# Tuning a nanobody against ribosomal protein uL23

The target was uL23, a protein of the large ribosomal subunit that lies near the exit of the peptide tunnel. The site combined a basic stretch near its N-terminus, the hydrophobic end of a helix, and the C-terminal loop. All structures and binding effects described here were computed, and none was measured.

Target sequence: MEARDILRKPIVTEKTMALLEDNKYSFLVDIKANKSEIKKAVEQIFKVKVEKVNTLIVKGKPKRVRNSVGRTSDVKKAIVKLREGDKIELFEGI

Starting nanobody (VHH): EVQLVESGGGVVQPGGSLRLSCVASRIPIEDNIMAWYRQTPGNQRDWLATIFFAGFTIYADSVKGRFTVSRDNAKNTVYLQMNSLRPEDTALYYCRDITNSYWGQGTLVTVSS

Backbone model:
Amino acid sequence: MEARDILRKPIVTEKTMALLEDNKYSFLVDIKANKSEIKKAVEQIFKVKVEKVNTLIVKGKPKRVRNSVGRTSDVKKAIVKLREGDKIELFEGI
Amino acid sequence: EVQLVESGGGVVQPGGSLRLSCVASRIPIEDNIMAWYRQTPGNQRDWLATIFFAGFTIYADSVKGRFTVSRDNAKNTVYLQMNSLRPEDTALYYCRDITNSYWGQGTLVTVSS
């Protein structure tokens, strides 16, 4: 699985932006990716060292679509803590 | 050698619009995380917008709703559409390949009151 296929997008909320103070970055990731694959993907894409990966699966919710009930897709979220001194420059000025 | 070349800067009145272009060579832009920054003299470069692999976009609060980043993979080009321009948007605008840490030369935007 390619690194760019694992990291789907950054998660930008008030809570996740607060985690940046602890050098923690939040991503939506491929549901099939394990912690080791996520660590390698982040290190490969951003040229950083990852200390820790935490993951959480968020179950899809029931969703009404006309005359039927559908379901939103399950998603996996990852919180990635970088080694001290490393950072990802997605949101910072230089 | 990777090169990023910005163009489309110029002088525009407040409330006007400009579209900046960033043409990349020797890298496929769809395989990289591309971003726009701007800089005023004596200040750090400010991040404006980022476009992720699958086309997901994020914006700085200062430009959200006014600026739109997009790309044309066939032309290997990233765009920044700037609407409702203000005098404080006057700056040198840079394209960046975040994945490989390459910068363009910049294109100047002047919004005169």
């Amino acid at each position: 699985m390619e690194a760019r296929d694992i990291l789907r997008k950054p998660i930008v909320t008030e809570k996740t932006m607060a985690l940046l103070e602890d050098n923690k970055y939040s991503f939506l990731v491929d549901i099939k990716a394990n912690k080791s694959e996520i660590k390698k993907a982040v290190e490969q894409i951003f040229k950083v060292k990852v200390e820790k990966v935490n993951t959480l699966i968020v179950k899809g919710k029931p969703k009404r679509v006309r005359n039927s009930v559908g379901r939103t897709s399950d998603v996996k979220k990852a919180i990635v803590k970088l080694r001290e001194g490393d950072k990802i420059e997605l949101f910072e000025g230089i | 050698e990777v090169q990023l070349v910005e163009s489309g800067g110029g002088v525009v009145q407040p409330g006007g619009s400009l579209r900046l272009s960033c043409v990349a060579s020797r890298i496929p832009i769809e395989d990289n995380i591309m971003a726009w920054y701007r800089q005023t003299p004596g200040n750090q470069r400010d991040w404006l917008a980022t476009i992720f692999f699958a086309g997901f976009t994020i914006y700085a609060d200062s430009v959200k709703g006014r600026f739109t980043v997009s790309r044309d993979n066939a032309k290997n080009t990233v765009y920044l559409q700037m609407n409702s321009l203000r005098p404080e948007d006057t700056a040198l605008y840079y394209c960046r390949d975040i994945t490989n840490s390459y910068w363009g030369q910049g294109t100047l935007v002047t919004v005169s009151s």

Numbering is sequential along each chain and follows no antibody scheme. In the starting model, the binder's CDR1 met target Arg4 and Phe46, CDR2 laid aromatic rings around target Arg8, Lys9 and Pro10, and CDR3 reached target Lys47, Glu89 and Leu90. A script made each mutant from the best design so far, which I call the incumbent.

## The CDR2 face

The first mutant changed threonine 50 to tryptophan and phenylalanine 53 to glutamine. Thr50 had only grazed target Leu90, while Phe53 had rested against target Arg4 and Ile45. The predicted binding verdict for the pair was much worse. No reliable pose emerged, so there were no new contacts to inspect. Crowding at position 50 or the loss of a hydrophobic ring at 53 could have been responsible.

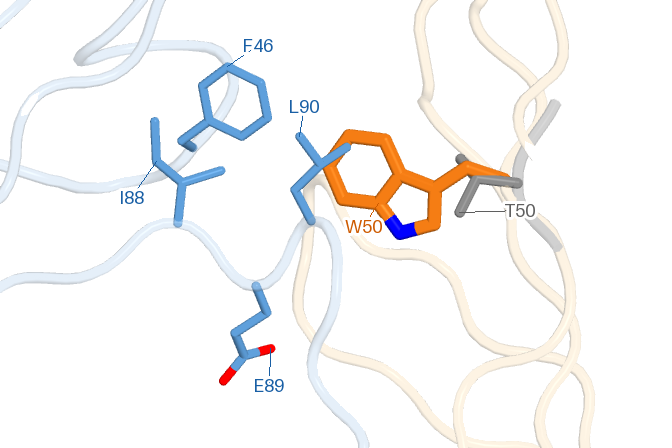
Threonine 50 to tryptophan, with the old side chain gray, the new one orange, and target Phe46, Ile88, Glu89 and Leu90 blue. Throughout, dashed lines are the polar contacts of just the one model drawn; the text goes by what most predictions agree on, which may be fewer bonds.

Next came phenylalanine 52 to tryptophan with phenylalanine 56 to tyrosine. Both rings had touched target Lys9 and Pro10, and Phe52 also met target Arg8 and Leu90. Incorporating the pair was predicted to boost affinity, and this mutant became the incumbent. Trp52 kept the old contacts, reached target Phe27, and hydrogen-bonded to the backbone of target Leu7 and Arg8, while Tyr56 packed as before. The indole's larger surface and NH donor offered a plausible explanation, although this mutant did not separate the two substitutions.

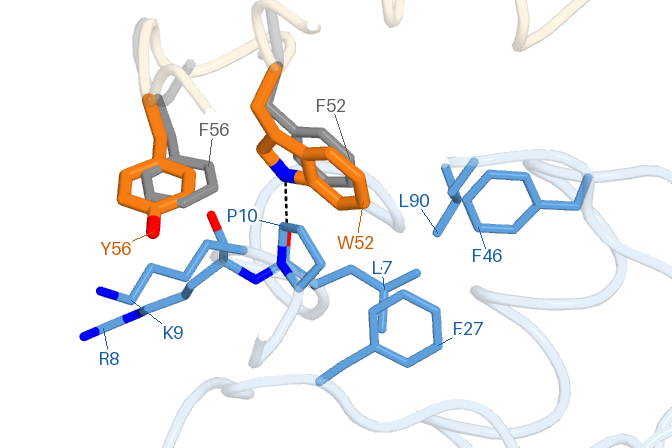
Phenylalanine 52 to tryptophan and phenylalanine 56 to tyrosine, with target residues including Leu7, Arg8, Lys9, Pro10 and Phe27.

Isoleucine 58 to leucine altered a side chain lying against target Pro10, Val12 and Phe91. Carrying it, the binder was about unchanged in predicted binding, so the incumbent stayed. Leu58 held target Pro10 and Val12 but let go of Phe91, and binder Arg45 picked up target Ile94. The two isomers apparently supplied comparable hydrophobic surface.

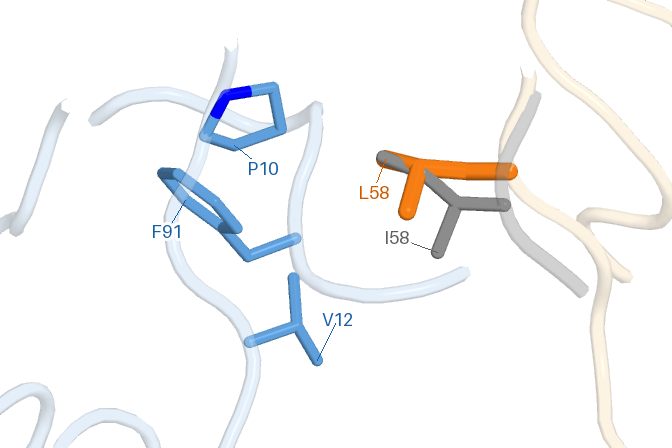
Isoleucine 58 to leucine beside target Pro10, Val12 and Phe91.

## Around the target's C-terminal loop

Threonine 50 to histidine revisited the CDR2 residue that only brushed target Leu90. The substitution enhanced predicted affinity and was carried forward. His50 hydrogen-bonded to the backbone of target Leu90 and packed against Leu90 and Phe91. Binder Tyr37, in the framework, also bonded to that backbone and met target Phe91 and Gly93, although binder Trp52 lost its backbone hydrogen bonds and its contact with target Leu90. A compact polar ring probably suited a loop offering both exposed backbone and greasy side chains.

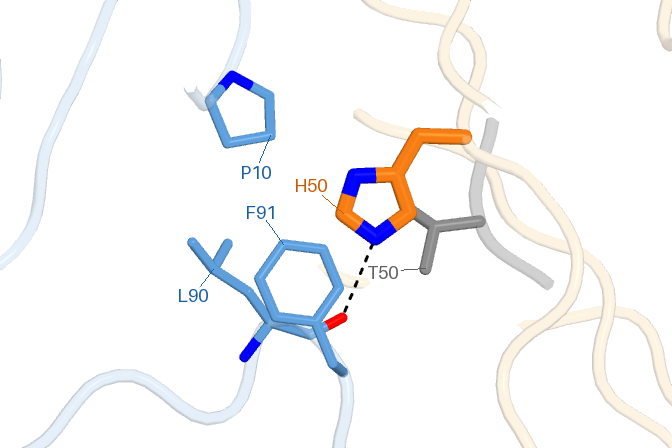
Threonine 50 to histidine with target Pro10, Leu90 and Phe91.

In CDR3, arginine 96 to glutamate reversed a charge. Arg96 had formed a salt bridge with target Glu89 and hydrogen bonds to the backbone of target Glu89 and Glu92. The computed verdict on this reversal was strongly unfavorable. Glu96 found no lasting partner, and binder Tyr37 lost its contacts with target Leu90, Phe91 and Gly93. A carboxylate cannot donate hydrogen bonds to backbone carbonyls, and the acidic loop probably repelled it too.

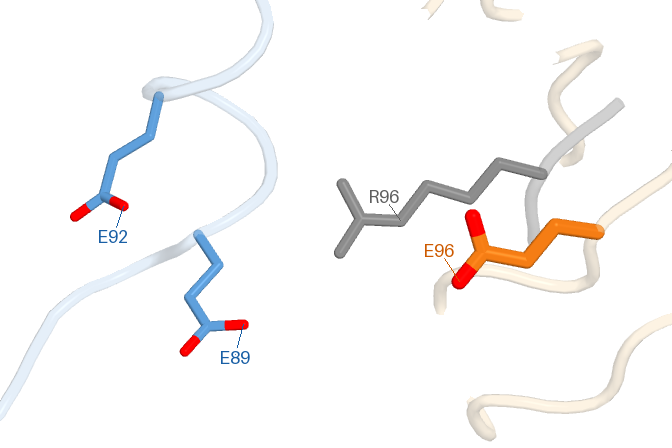
Arginine 96 to glutamate with target Glu89 and Glu92.

Another CDR2 mutant combined threonine 57 to arginine with isoleucine 58 to leucine. Thr57 had made glancing contact with target Lys9, and Ile58 now sat on target Pro10. Modelled binding worsened. Arg57 made no stable contact, Leu58 shifted to target Phe91, and binder Tyr56 lost its hold on target Arg8, though CDR3 gained contacts with target Ile45 and Lys47. Positive charge near a basic strand was a reasonable suspect, but the leucine had been neutral only before His50 arrived and could not be cleared.

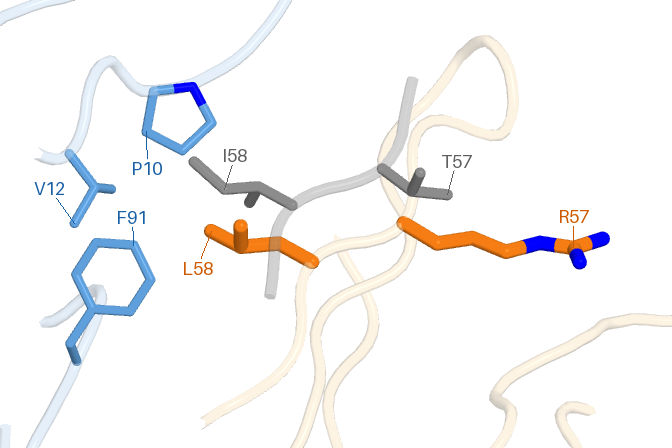
Threonine 57 to arginine and isoleucine 58 to leucine, with target Pro10, Val12 and Phe91.

Histidine 50 to threonine was then paired with isoleucine 58 to methionine. His50 had engaged target Leu90 and Phe91, and Ile58 had touched target Pro10. Incorporating both was predicted to reduce affinity sharply. Thr50 made no persistent contact, and binder Tyr37 lost target Leu90 and Phe91. Met58 covered target Pro10 and Phe91, and binder Trp52 regained its backbone bonds, but these did not compensate. Given the earlier gain from histidine alone, its removal probably accounted for part of the drop.

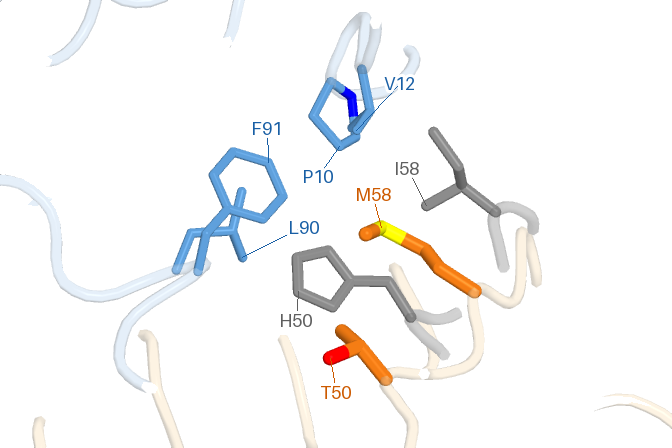
Histidine 50 to threonine and isoleucine 58 to methionine, with target Pro10, Val12, Leu90 and Phe91.

## Against the target's helices

Phenylalanine 53 to tyrosine added a hydroxyl to the CDR2 ring that lay on target Arg4 and Ile45. Carrying it, the binder was impaired in predicted binding relative to the incumbent. Tyr53 touched the same residues, so the contacts did not explain the loss. One possibility was the cost of partly burying a hydroxyl without a partner.

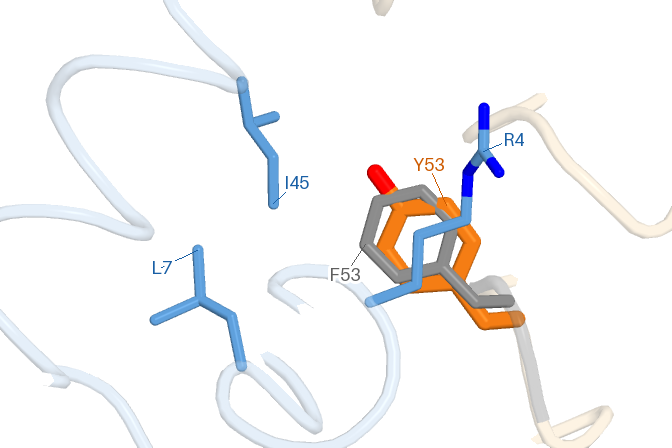
Phenylalanine 53 to tyrosine among target Arg4, Leu7 and Ile45.

The following mutant took phenylalanine 53 to valine and isoleucine 58 to methionine, replacing the ring on target Arg4 and Ile45 and the side chain on target Pro10. These substitutions greatly reduced predicted affinity, and the binder could not be placed with confidence. Valine may have been too short to fill the ring's space, though methionine had now appeared in two poor mutants and might have contributed.

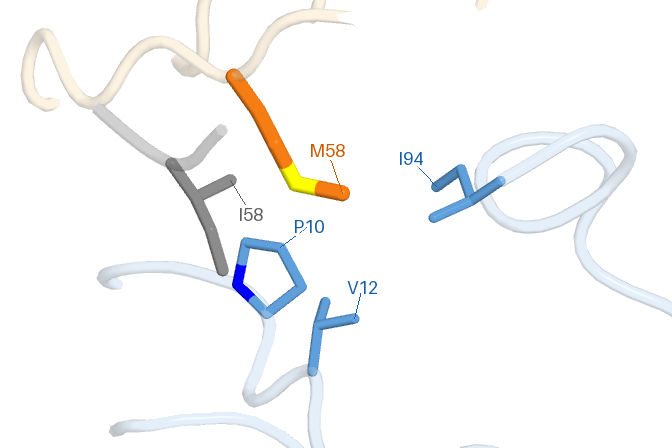
Isoleucine 58 to methionine with target Pro10, Val12 and Ile94.

Isoleucine 33 to tyrosine, in CDR1, came with isoleucine 58 to alanine. The old side chains had leaned on target Phe46 and Pro10, respectively. For this pair, the predicted verdict was strongly unfavorable, again with no trustworthy pose. Tyrosine may have crowded the helix end while alanine removed useful surface, but their effects could not be separated.

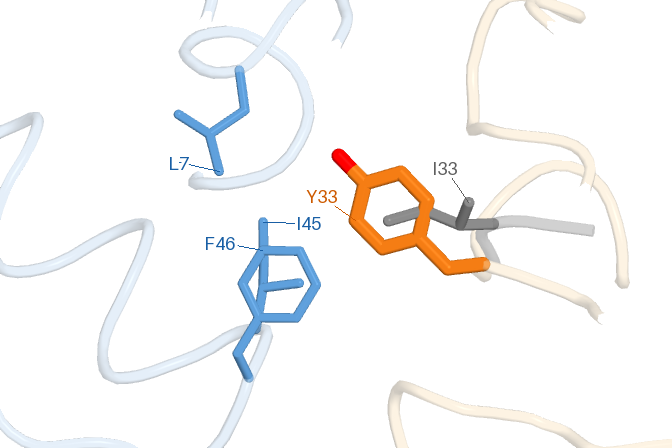
Isoleucine 33 to tyrosine near target Leu7, Ile45 and Phe46.

## Along the target's N-terminal strand

Tryptophan 52 to threonine replaced the CDR2 ring that spanned target Leu7, Arg8, Lys9, Pro10 and Phe27. The computed verdict was that binding worsened greatly. The model gave no dependable arrangement of the complex, presumably because a small polar side chain could not cover so broad a patch.

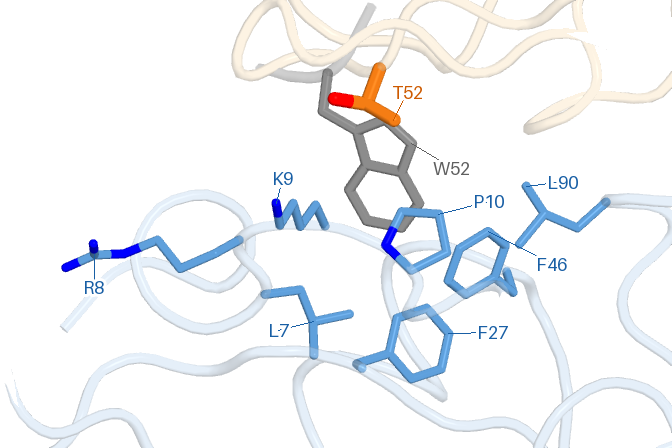
Tryptophan 52 to threonine, with target residues including Leu7, Arg8, Lys9, Pro10 and Phe27.

Tryptophan 52 to phenylalanine put the original ring back on that same patch. Incorporating it was predicted to cut affinity severely. Phe52 retained target Arg8, Lys9 and Pro10 but missed Leu7 and Phe27, and binder Tyr37 lost target Gly93. This mutant isolated position 52 and suggested that the indole's reach mattered beyond simple aromaticity.

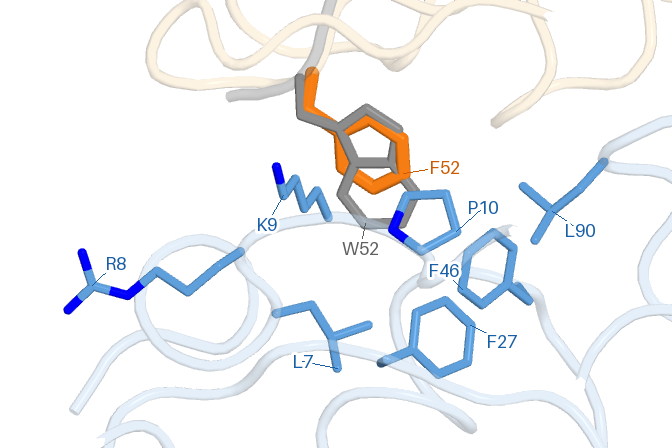
Tryptophan 52 to phenylalanine, shown with target Leu7 through Pro10, Phe27, Phe46 and Leu90.

## The charged contacts of the CDRs

Tyrosine 56 to phenylalanine was combined with arginine 96 to histidine. Tyr56 had hydrogen-bonded to target Arg8 and lain along Arg8 and Lys9, while Arg96 held target Glu89 and Glu92. Carrying both, the binder was heavily impaired in modelled binding. Phe56 settled on target Lys9 and Pro10, His96 had no consistent partner, and binder Tyr37 again lost target Leu90 and Phe91. The resemblance to the Glu96 mutant pointed toward the missing arginine, without excluding a cost at position 56.

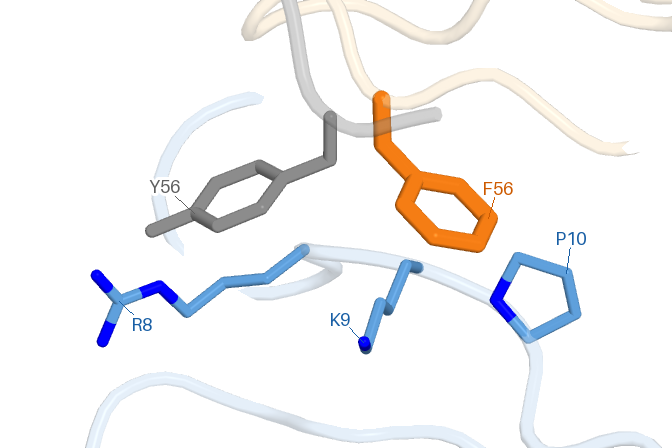
Tyrosine 56 to phenylalanine with target Arg8, Lys9 and Pro10.

In CDR1, aspartate 31 to asparagine accompanied isoleucine 33 to leucine. Asp31 had touched target Arg4, and Ile33 had touched target Phe46. The substitutions reduced expected affinity by a wide margin. Both contacts nevertheless survived, and Asn31 added a hydrogen bond to target Arg4. Farther away, binder Trp52 lost its packing on target Arg8, and binder Tyr56 lost its hydrogen bond to it. The local contacts did not explain the result, though altered branching at position 33 might have nudged CDR2.

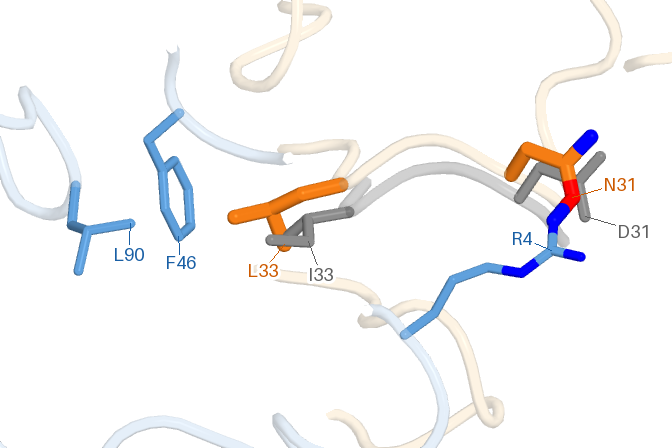
Aspartate 31 to asparagine and isoleucine 33 to leucine, with target Arg4, Phe46 and Leu90.

Arginine 96 to asparagine put a short, neutral amide in place of the CDR3 link to target Glu89 and Glu92. Here the predicted verdict was strongly unfavorable. Asn96 did not stay in contact with the target, the pose shifted, and binder Tyr37 lost target Leu90, Phe91 and Gly93. New packing elsewhere, including binder Trp47 and His50 on target Ile94, did not make up for it. Since a neutral residue also fared badly, the position seemed to need arginine's length and positive charge.

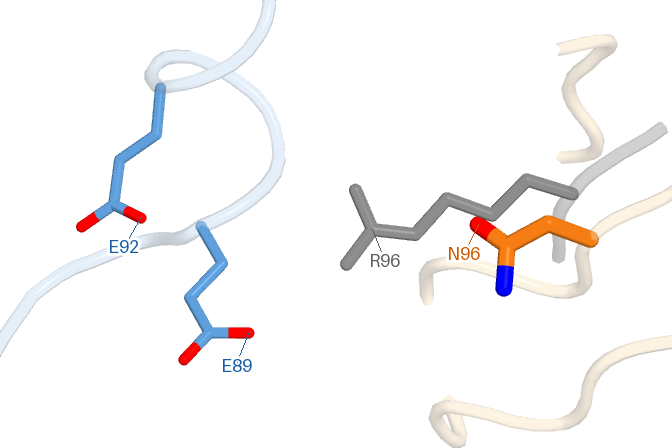
Arginine 96 to asparagine with target Glu89 and Glu92.

Aspartate 31 to leucine was paired with alanine 54 to asparagine, in CDR2. Asp31 had rested on target Arg4, whereas Ala54 had no regular contact. Predicted binding improved, and this mutant became the incumbent. Leu31 packed against target Arg4 and hydrogen-bonded to it through its own backbone, and Asn54 bonded to the backbone of target Arg8. Binder Tyr56 traded target Arg8 for Pro10, and binder Asn100 gained a hydrogen bond to target Lys47. Leucine may have suited arginine's aliphatic stem while asparagine satisfied exposed backbone, but neither was tested alone.

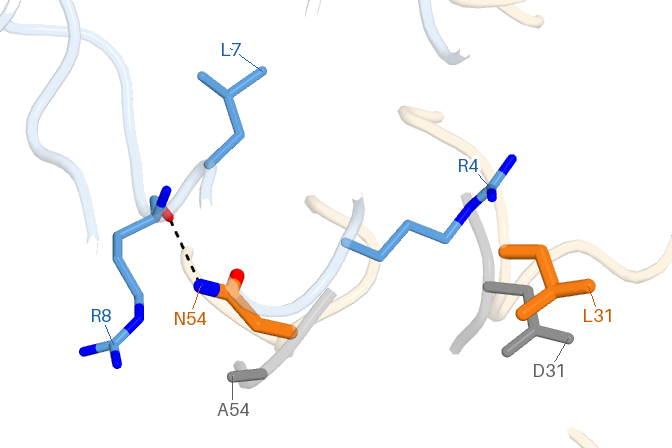
Aspartate 31 to leucine and alanine 54 to asparagine, with target Arg4, Leu7 and Arg8.

## The whole interface

That mutant was the best overall, with a confidently modelled interface and far better predicted binding than the start. It carried aspartate 31 to leucine, threonine 50 to histidine, phenylalanine 52 to tryptophan, alanine 54 to asparagine, and phenylalanine 56 to tyrosine.

Final sequence: EVQLVESGGGVVQPGGSLRLSCVASRIPIELNIMAWYRQTPGNQRDWLAHIWFNGYTIYADSVKGRFTVSRDNAKNTVYLQMNSLRPEDTALYYCRDITNSYWGQGTLVTVSS

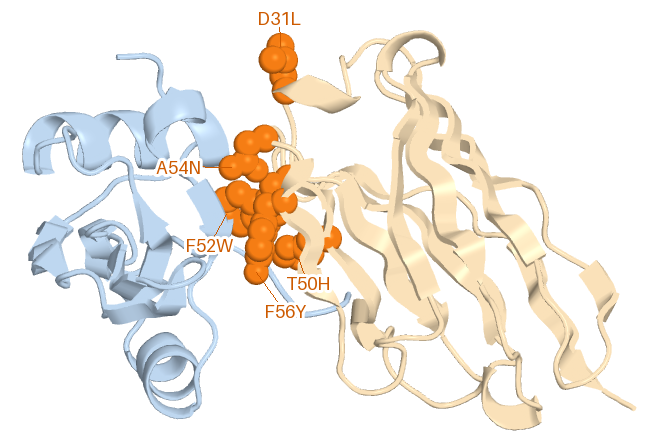
The final complex, with the target pale blue, the binder pale orange, and side chains that differ from the start as orange spheres.

The predictions favored a binder that held both ends of the target's chain. On the N-terminal side, they favored a broad tryptophan at binder position 52, covering target Leu7 through Pro10 and Phe27, and a plain phenylalanine at 53 against target Arg4 and Ile45. At the C-terminal loop, they favored histidine at binder position 50 for target Leu90 and Phe91, and arginine at 96 for target Glu89 and the nearby backbone, with framework Tyr37 in support. Binder Leu31, Asn54 and Tyr56 were favored only as members of pairs, and the case for keeping Ile33 also rested on double mutants.

The predictions argued against shrinking binder Trp52, adding a hydroxyl to Phe53, or giving up Arg96 for a shorter neutral or acidic residue. With less certainty, they disfavored tryptophan at 50, arginine at 57, and methionine or alanine at 58. Overall, they favored closely fitted hydrophobic side chains next to polar groups able to reach the target's backbone.